Design review of a minibinder against a DUF4367 domain-containing protein

The target was a DUF4367 domain-containing protein from Bacillaceae. The site was a face formed mostly by its beta strands, together with the strand edge running along one side. That face mixed acidic, basic, polar and hydrophobic side chains. All structures and binding effects described here came from computational prediction, and none was measured in a laboratory.

Target sequence: MKKIILAISILLLTACTNGNSALDKLKEDYPKTIKKEVEMLPENIQNEIAVPKRLPINVKNVSLDVQKNIGNDTINLTSINYRDGKGVIVEVTTYHQKNIEFSGEGQQLTTKLKDGTKVIIVRDDKDGSKIIRWKKDGLYHEIMLVKLTDIDQNYTIIDLVEIANSIYE

Starting binder, 69 residues: VIIINSKEQQLKRVYFKLKKALDSAKESGASPEVIKLLESFIDILENKGYKEIDDELYKIMLFVALIYT

The predicted pose of the binder on its target:
């Protein structure tokens, strides 16, 4: 009995996957901007970072922002910025704070991820920025798309939801 | 539970981005015009507070901050 329980526990521990394979690939593709910055982060923060597998832009540059709490080294959020070099930017944010809620969500339009997760449409400007937010696995995430007004390509909330869906593929 | 106001959070994030962008611009030797623009945006946010920033100014500040990071 004790030996069987120990063997099951060992198998469960070895079956637990660590790491963030999408982030590992991003680090390989962008060693000067992503790998350098990510490796300075605590491992638990790295494992929480949402990384999309598809974007509706031709990505030329990627960078990482880290926002720390004032007065200590606690990391509040991380943001990955994807740039096409032509005036379109997609920012994917992970909130690393666990006990947060956003005010005013009950008055905002909603949609869903492919898996049924509720998505808040935070901002849907016709000539500028669009923002979605969702909570999954205890973490809030946001996607923001910003473009110059003189760019003819139009993007929609559907495009942002597809970016979000690609995180979980 | 910490309650976050979305508009205030968006402006706080722009403020931190502008501060990072200014540091990067100074370190890389950006033109005096770029540095002055970044400093003026930071000054506006520090002096006006987050509630007085309209959407048009927010968009400009955000885009400028993201270009220089």
């Amino acid at each position: 009995m004790k030996k069987i329980i120990l063997a099951i526990s060992i198998l469960l521990l070895t079956a637990c996957t660590n790491g963030n394979s999408a982030l590992d690939k991003l680090k390989e593709d962008y060693p000067k901007t992503i790998k350098k910055e990510v490796e300075m982060l605590p491992e638990n923060i790295q494992n929480e970072i949402a990384v999309p597998k598809r974007l509706p832009i031709n990505v030329k540059n990627v960078s990482l922002d880290v926002q720390k709490n004032i007065g200590n080294d606690t990391i509040n959020l991380t943001s990955i910025n994807y740039r096409d070099g032509k005036g379109v930017i997609v920012e994917v944010t992970t909130y690393h704070q666990k006990n947060i809620e956003f005010s005013g969500e009950g008055q905002q339009l909603t949609t869903k991820l492919k898996d049924g997760t509720k998505v808040i449409i935070v901002r849907d400007d016709k000539d500028g920025s669009k923002i979605i937010r969702w909570k999954k696995d205890g973490l809030y995430h946001e996607i923001m798309l910003v473009k110059l007004t003189d760019i003819d390509q139009n993007y929609t909330i559907i495009d942002l939801v597809e970016i979000a869906n690609s995180i979980y593929e | 539970v910490i309650i976050i106001n979305s508009k205030e959070q968006q402006l706080k994030r722009v403020y931190f981005k502008l501060k990072k962008a200014l540091d990067s611009a100074k370190e890389s030797g950006a033109s005096p015009e770029v540095i002055k623009l970044l400093e003026s945006f930071i000054d506006i946010l520090e002096n006006k507070g987050y509630k007085e920033i309209d959407d048009e100014l927010y968009k400009i500040m955000l885009f400028v901050a993201l270009i220089y990071t």

In the starting model, the binder's short first strand paired with the backbone of target Asn99, Glu101 and Ser103. Its first helix crossed the face, placing Arg13, Lys17 and Lys20 near the target's acidic Glu142, Glu91 and Asp65. Its third helix ran from target Arg123 across Met144, Val146 and Leu148 to Arg83. Each mutant was made from the best design so far and compared with it. All substitutions were in the binder.

Mutant 1. Ser6Thr and Phe16His, both in the first helix, together gave a predicted gain. Thr6 kept the hydrogen bond that serine had made to target Arg133, while adding a methyl group. Phe16 had rested against target Gln67, whereas His16 formed a hydrogen bond to target Asp65. Elsewhere, binder Arg13 picked up a hydrogen bond to target Tyr95. A ring able to make polar bonds plausibly suited this polar patch better than a purely hydrophobic one, but neither substitution was tested alone. Both were carried forward.

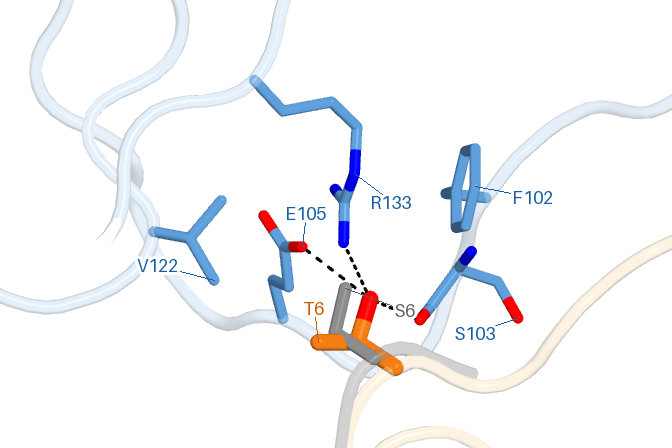
Ser6Thr near target Phe102, Ser103 and Arg133, with the old side chain in gray, the new one in orange and target residues in blue, as in all the close-ups. Dashes in these pictures mark polar contacts in a single prediction; only those that persist from model to model count as bonds in the text.

Mutant 2. With Phe63Asn, in the third helix, computed binding went up. The phenylalanine had lain against target Val146 and Leu148, and the smaller asparagine kept only the contact with Leu148. Binder Leu66, however, now reached both of those residues. The hydrophobic patch therefore stayed covered, which suggested that the bulky ring had been keeping the leucine from settling there. The gain came despite the loss of a hydrogen bond from binder Lys20 to the backbone of target Leu64. Asn63 joined the best design so far.

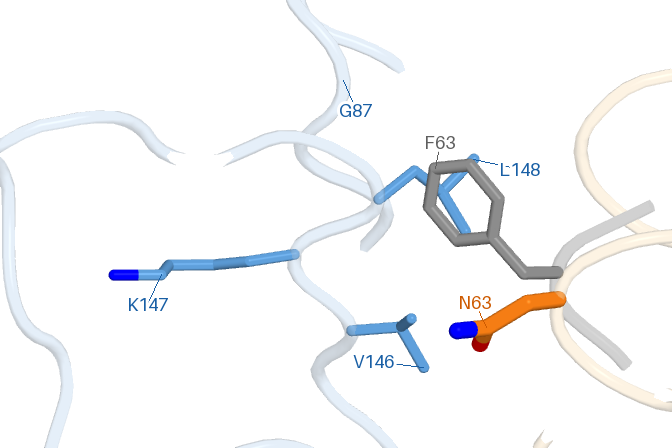
Phe63Asn with target Val146, Lys147 and Leu148.

Mutant 3. Thr6Glu in the first helix and Lys59Thr in the third left predicted affinity about the same. Thr6 had hydrogen-bonded to target Arg133 and the backbone of Ser103. Glu6 gave up the Ser103 bonds, formed a salt bridge with Arg133 and touched Val122, but also brought its negative charge close to target Glu142. Lys59 had formed salt bridges with target Asp125 and Asp127 while sitting near the positive Arg123. Thr59 removed both the attraction and the repulsion, and only grazed the target. Benefits and costs may have cancelled at each position, and neither substitution was kept.

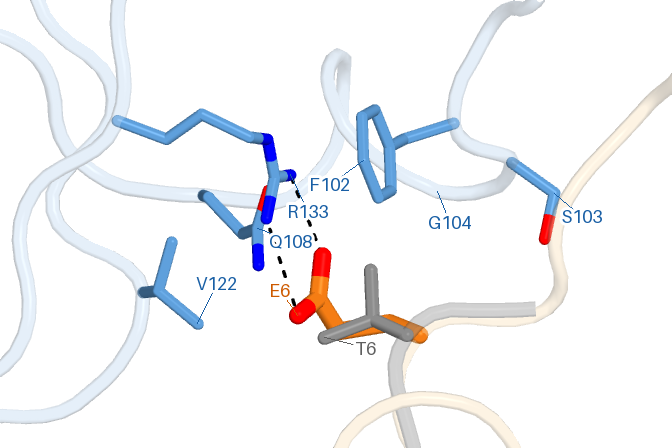
Thr6Glu with target Ser103, Val122 and Arg133.

Mutant 4. Lys12Phe, in the first helix, made no appreciable difference to computed binding. The lysine had made only glancing contact with target Gln67, while the phenylalanine lay against both Gln67 and Ile70. The added hydrophobic contact was apparently too peripheral to matter, and Lys12 stayed.

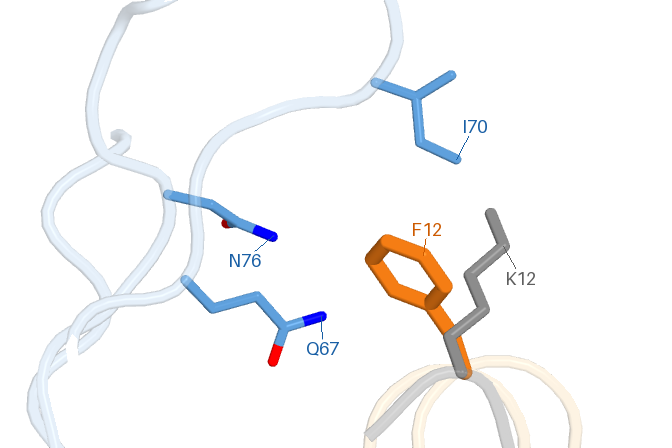
Lys12Phe with target Gln67, Ile70 and Asn76.

Mutant 5. Asp55Gln, in the third helix, produced a predicted loss. Asp55 had formed a salt bridge with target Arg123, although it also sat close to the like-charged Asp125. The neutral glutamine merely brushed these residues and nearby Gly128 and Ser129. The effect extended to the first helix, where binder Arg13 lost its hydrogen bonds to target Ser79 and Thr93. Because this substitution was made alone, it gave fairly direct evidence for keeping the aspartate, whose attraction to Arg123 probably outweighed the repulsion and helped position the binder. Asp55 was retained.

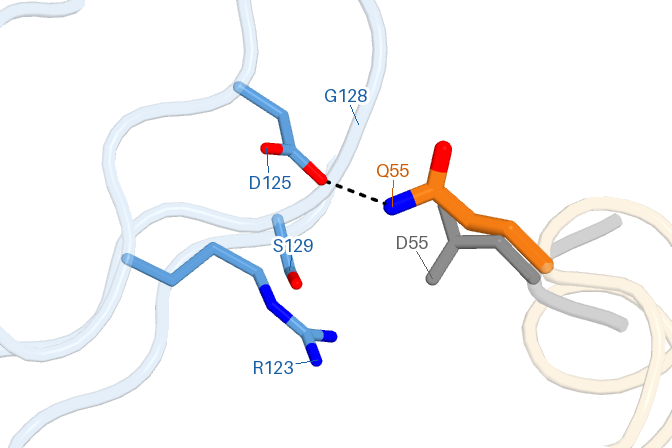
Asp55Gln with target Arg123, Asp125, Gly128 and Ser129, with the old binder laid onto the new pose.

Mutant 6. For Thr6Val with Lys17Glu, both in the first helix, the predicted effect was strongly negative. Valine has nearly the shape of threonine but no hydroxyl. It kept the backbone pairing with target Ser103 and touched Phe102 and Glu105, but lost the side-chain hydrogen bonds to Ser103 and Arg133. Lys17 had formed a salt bridge with target Glu91. Glu17 found a new partner in target Arg83, yet placed a negative charge beside Glu91. Binder Arg13 again lost its bonds to target Ser79 and Thr93. Either the missing hydroxyl or the charge reversal could have caused the loss, and both substitutions were discarded.

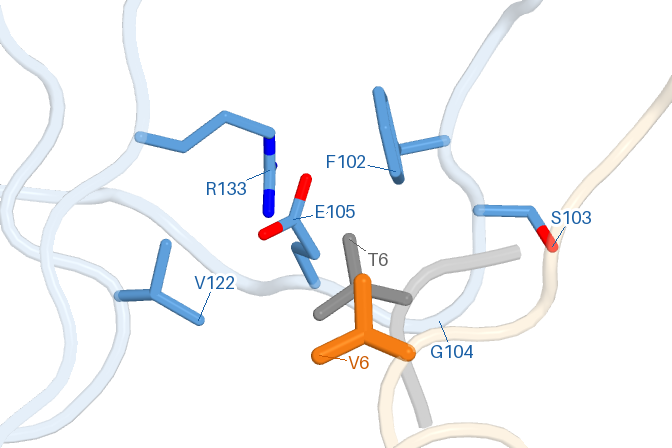
Thr6Val with target Phe102, Ser103, Glu105 and Arg133.

Mutant 7. Gln10Phe in the first helix, combined with Asn63Gln in the third, lowered predicted affinity. Gln10 had been only loosely in touch with the target, whereas Phe10 pressed against target Ile131 and Met144. Gln63 kept the contact with target Leu148 and added hydrogen bonds to the backbone of Lys147 and Thr149. These local changes looked favorable, but binder Arg13 lost its bond to target Ser79 and its packing against Thr93, and binder His16 lost its contact with target Gln67. One or both of the larger side chains may have displaced the first helix. Neither was carried forward.

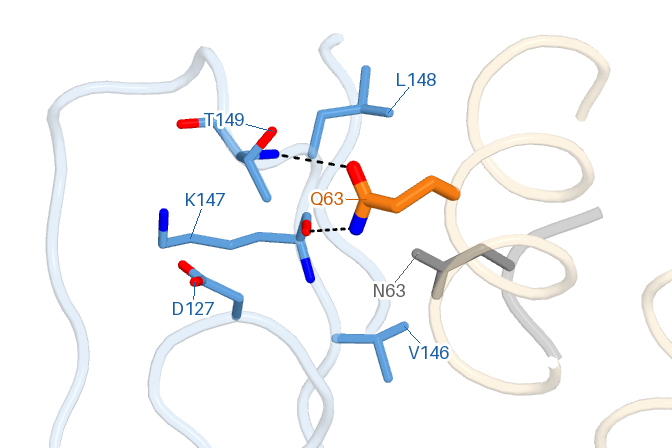
Asn63Gln with target Lys147, Leu148 and Thr149.

Mutant 8. Computed binding went down sharply with Thr6Leu and Lys20His, both in the first helix. Leu6 held the backbone pairing with target Ser103 and met Glu105 and Val122, but could not replace the hydroxyl's bonds to Ser103 and Arg133. His20 lay against target Arg83 and gave up the salt bridge that lysine had made with Asp65. Binder His16 also lost its hydrogen bond to Asp65. As in mutant 6, a hydrophobic residue at position 6 arrived together with the removal of a lysine salt bridge, so the two likely causes could not be separated. The best design so far was unchanged.

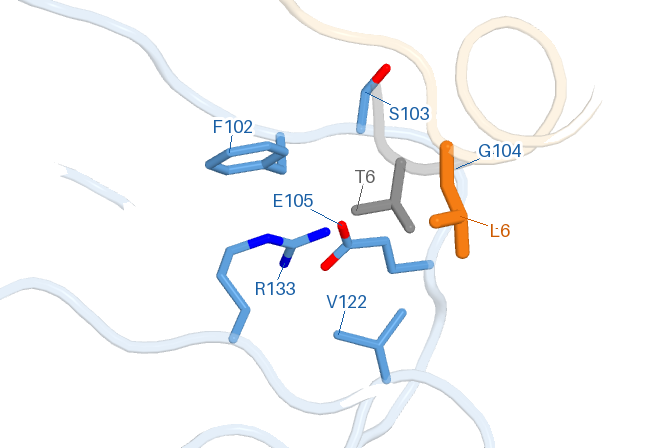
Thr6Leu with target Ser103, Glu105, Val122 and Arg133.

Mutant 9. Predicted affinity was higher with Arg13Lys in the first helix and Lys59Gln in the third. Lys13 preserved the arginine's salt bridges with target Glu91 and Glu142, its hydrogen bond to Thr93 and its contact with Leu77. It dropped the bonds to Ser79 and Tyr95, so those were evidently dispensable here. Gln59 traded the salt bridges with target Asp125 and Asp127 for hydrogen bonds to Arg123 and Ser129, and fitted against Gly128 and Ser129. This also took a positive charge away from Arg123. In addition, binder Gln10 gained a hydrogen bond to target Glu142, and binder Asp55 gained a backbone hydrogen bond to target Arg123. A better fit around Arg123 was a plausible explanation, though the credit belonged to the pair. Both were carried forward.

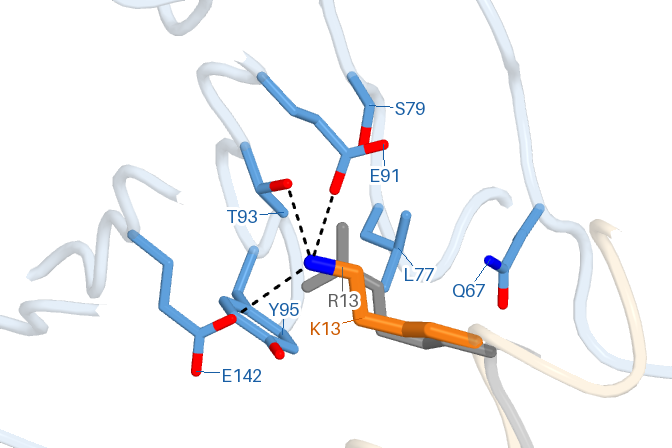
Arg13Lys with target Leu77, Ser79, Glu91, Thr93, Tyr95 and Glu142.

Mutant 10. Ile2Lys in the first strand and Asp43Lys in the second helix had an essentially neutral predicted effect. Lys2 made the same backbone hydrogen bonds to target Asn99 and Glu101 as the isoleucine, consistent with strand pairing that depended little on this side chain. Position 43 had no persistent contact with the target before or after its charge was reversed. Neither substitution was adopted.

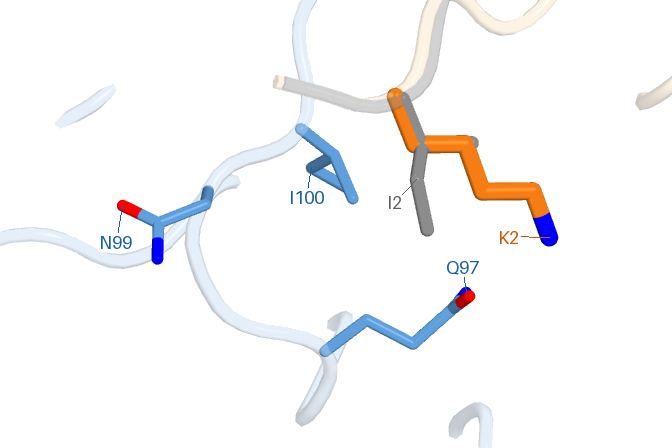
Ile2Lys with target Gln97, Asn99 and Ile100.

Mutant 11. Pairing Ile2Lys with Thr69Ser, at the binder's C-terminus, left computed binding about level. The strand pairing at position 2 was again intact. Ser69 formed a hydrogen bond to target Arg83, which the threonine had only skimmed, while binder Asp55 lost its backbone bond to target Arg123. A bond from a chain end, where residues tend to be mobile, may have been worth little. The pair was not kept.

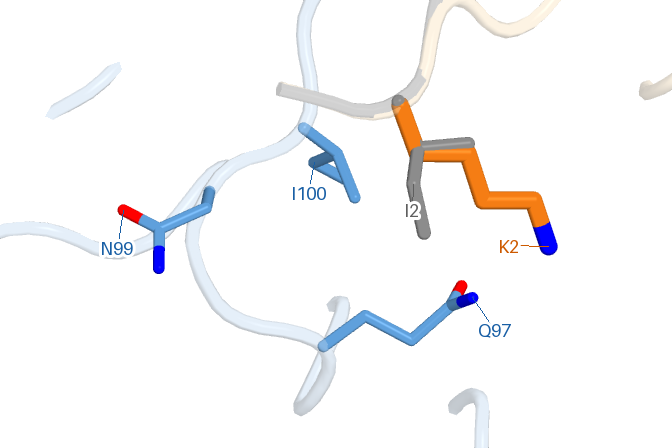
Ile2Lys with target Gln97, Asn99 and Ile100.

Mutant 12. Lys12Gln, in the first helix, brought no clear predicted gain or loss. Like the lysine, the glutamine made only faint contact with target Gln67. Charged, aromatic and neutral polar side chains had now performed alike here, suggesting that position 12 contributed little to the interface. Lys12 remained.

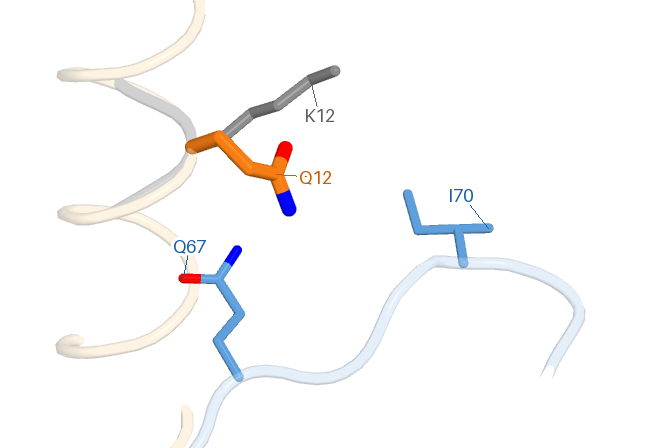
Lys12Gln with target Gln67 and Ile70.

Mutant 13. Gln10Tyr and His16Ala, both in the first helix, caused a large predicted loss. Tyr10 kept a hydrogen bond to target Glu142, added one to Arg133 and lay against Val122 and Ile131. Meanwhile binder Thr6 lost its own bond to Arg133, and binder Gln59 lost one to target Ser129. Ala16 was too short to maintain the histidine's contacts with target Asp65 and Gln67. As in mutant 7, an aromatic ring at position 10 gained contacts while other residues lost theirs, which hinted at crowding. Removing the histidine could equally have driven the loss, and both substitutions were dropped.

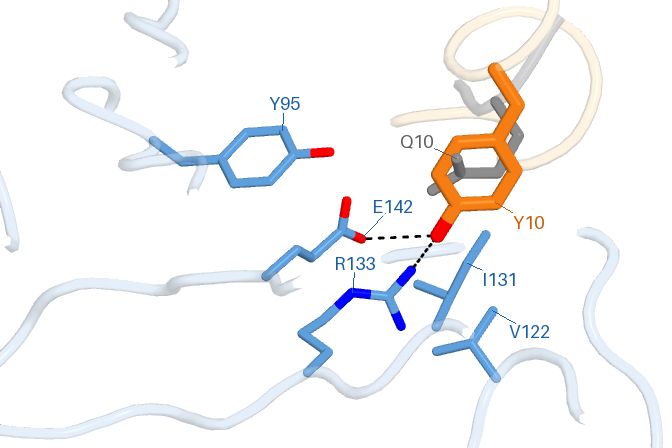
Gln10Tyr with target Val122, Ile131, Arg133 and Glu142.

Mutant 14. Predicted affinity hardly moved with Gln59Asn in the third helix and Thr69Ala at the C-terminus. The shorter Asn59 kept hydrogen bonds to target Ser129 and exchanged the bond to Arg123 for one to Asp125, so this mixed-charge patch seemed to accept more than one polar arrangement. Ala69, like threonine, had little contact with target Arg83. The best design so far stood.

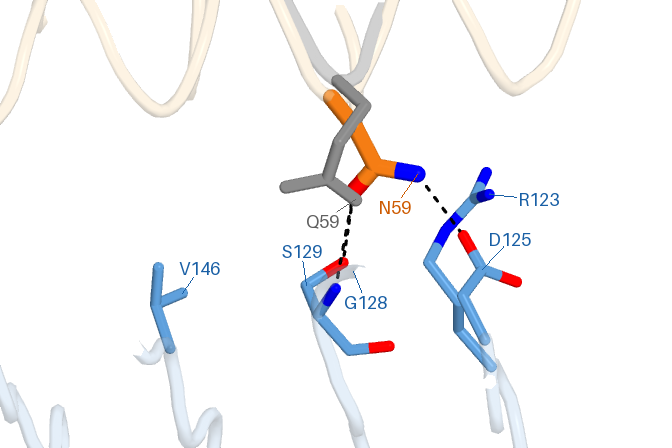
Gln59Asn with target Arg123, Asp125, Gly128 and Ser129.

Mutant 15. With Gln10Glu in the first helix and Gln59Glu in the third, computed binding stayed much as it was. Glu10 touched target Ile131 but replaced the hydrogen bond to Glu142 with a close approach of like charges. Glu59 kept the bonds to target Ser129 and formed a salt bridge with Arg123, at the price of sitting near Asp125. The new attraction may have been offset by the repulsions. Both glutamines were retained.

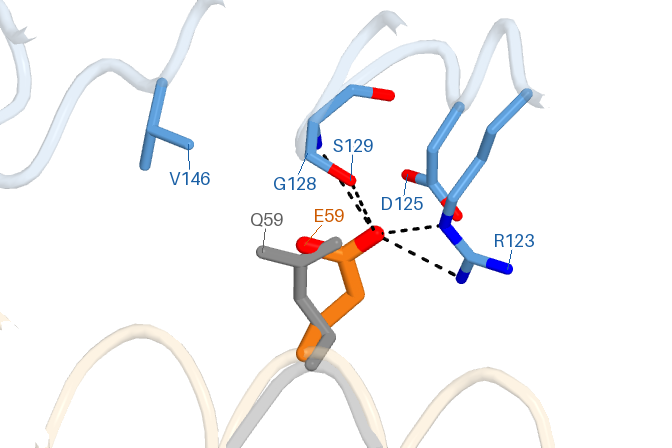
Gln59Glu with target Arg123, Asp125, Gly128 and Ser129.

Mutant 16. The predicted effect of Gln10Thr, in the first helix, was negligible. Threonine lost the hydrogen bond to target Glu142 and only brushed Ile131. Elsewhere, binder Tyr58 gained a hydrogen bond to target Ser129, and binder Asp55 lost its backbone bond to target Arg123. The glutamine's bond thus appeared optional, but threonine offered no advantage and was not adopted.

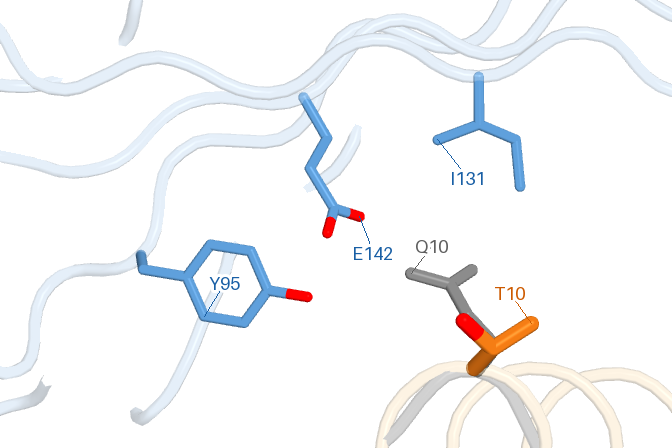
Gln10Thr with target Tyr95, Ile131 and Glu142.

The best design overall was mutant 9, which carried Ser6Thr, Arg13Lys, Phe16His, Lys59Gln and Phe63Asn. Its predicted binding was far better than that of the starting binder, and its interface was modelled with confidence.

Final binder: VIIINTKEQQLKKVYHKLKKALDSAKESGASPEVIKLLESFIDILENKGYKEIDDELYQIMLNVALIYT

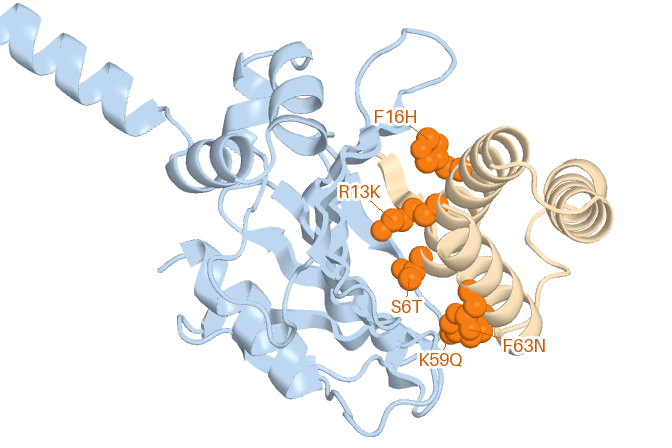
The whole final complex, with the target in pale blue, the binder in pale orange and the side chains that differ from the start as orange spheres.

Overall, the predictions favored a binder that paired its first strand with the backbone of target residues 99 to 103, with binder Ile4 against target Ile100 and Phe102. Along the first helix, they favored a polar residue at position 6 able to reach target Arg133, and positive side chains at 13, 17 and 20 facing target Glu142, Glu91 and Asp65. Histidine at 16 added a bond to Asp65. The evidence for these first-helix preferences came from paired substitutions, so their individual importance remained uncertain.

On the third helix, the clearest predicted preferences were aspartate at 55, opposite target Arg123, and asparagine over phenylalanine at 63. Binder Leu62 and Leu66 covered the hydrophobic patch of target Ile89, Met144, Val146 and Leu148. At position 59, glutamine, asparagine and glutamate all bonded to target Ser129 and fared similarly. Positions 2, 12, 43 and 69 tolerated the substitutions tried.

The predictions argued against neutralizing Asp55. Less directly, they disfavored hydrophobic residues at 6, aromatic rings at 10, glutamine at 63, alanine at 16, and removal of the positive charge at 17 or 20. Extra local contacts were no guarantee of a predicted gain, especially when the established polar bonds were disturbed to make them.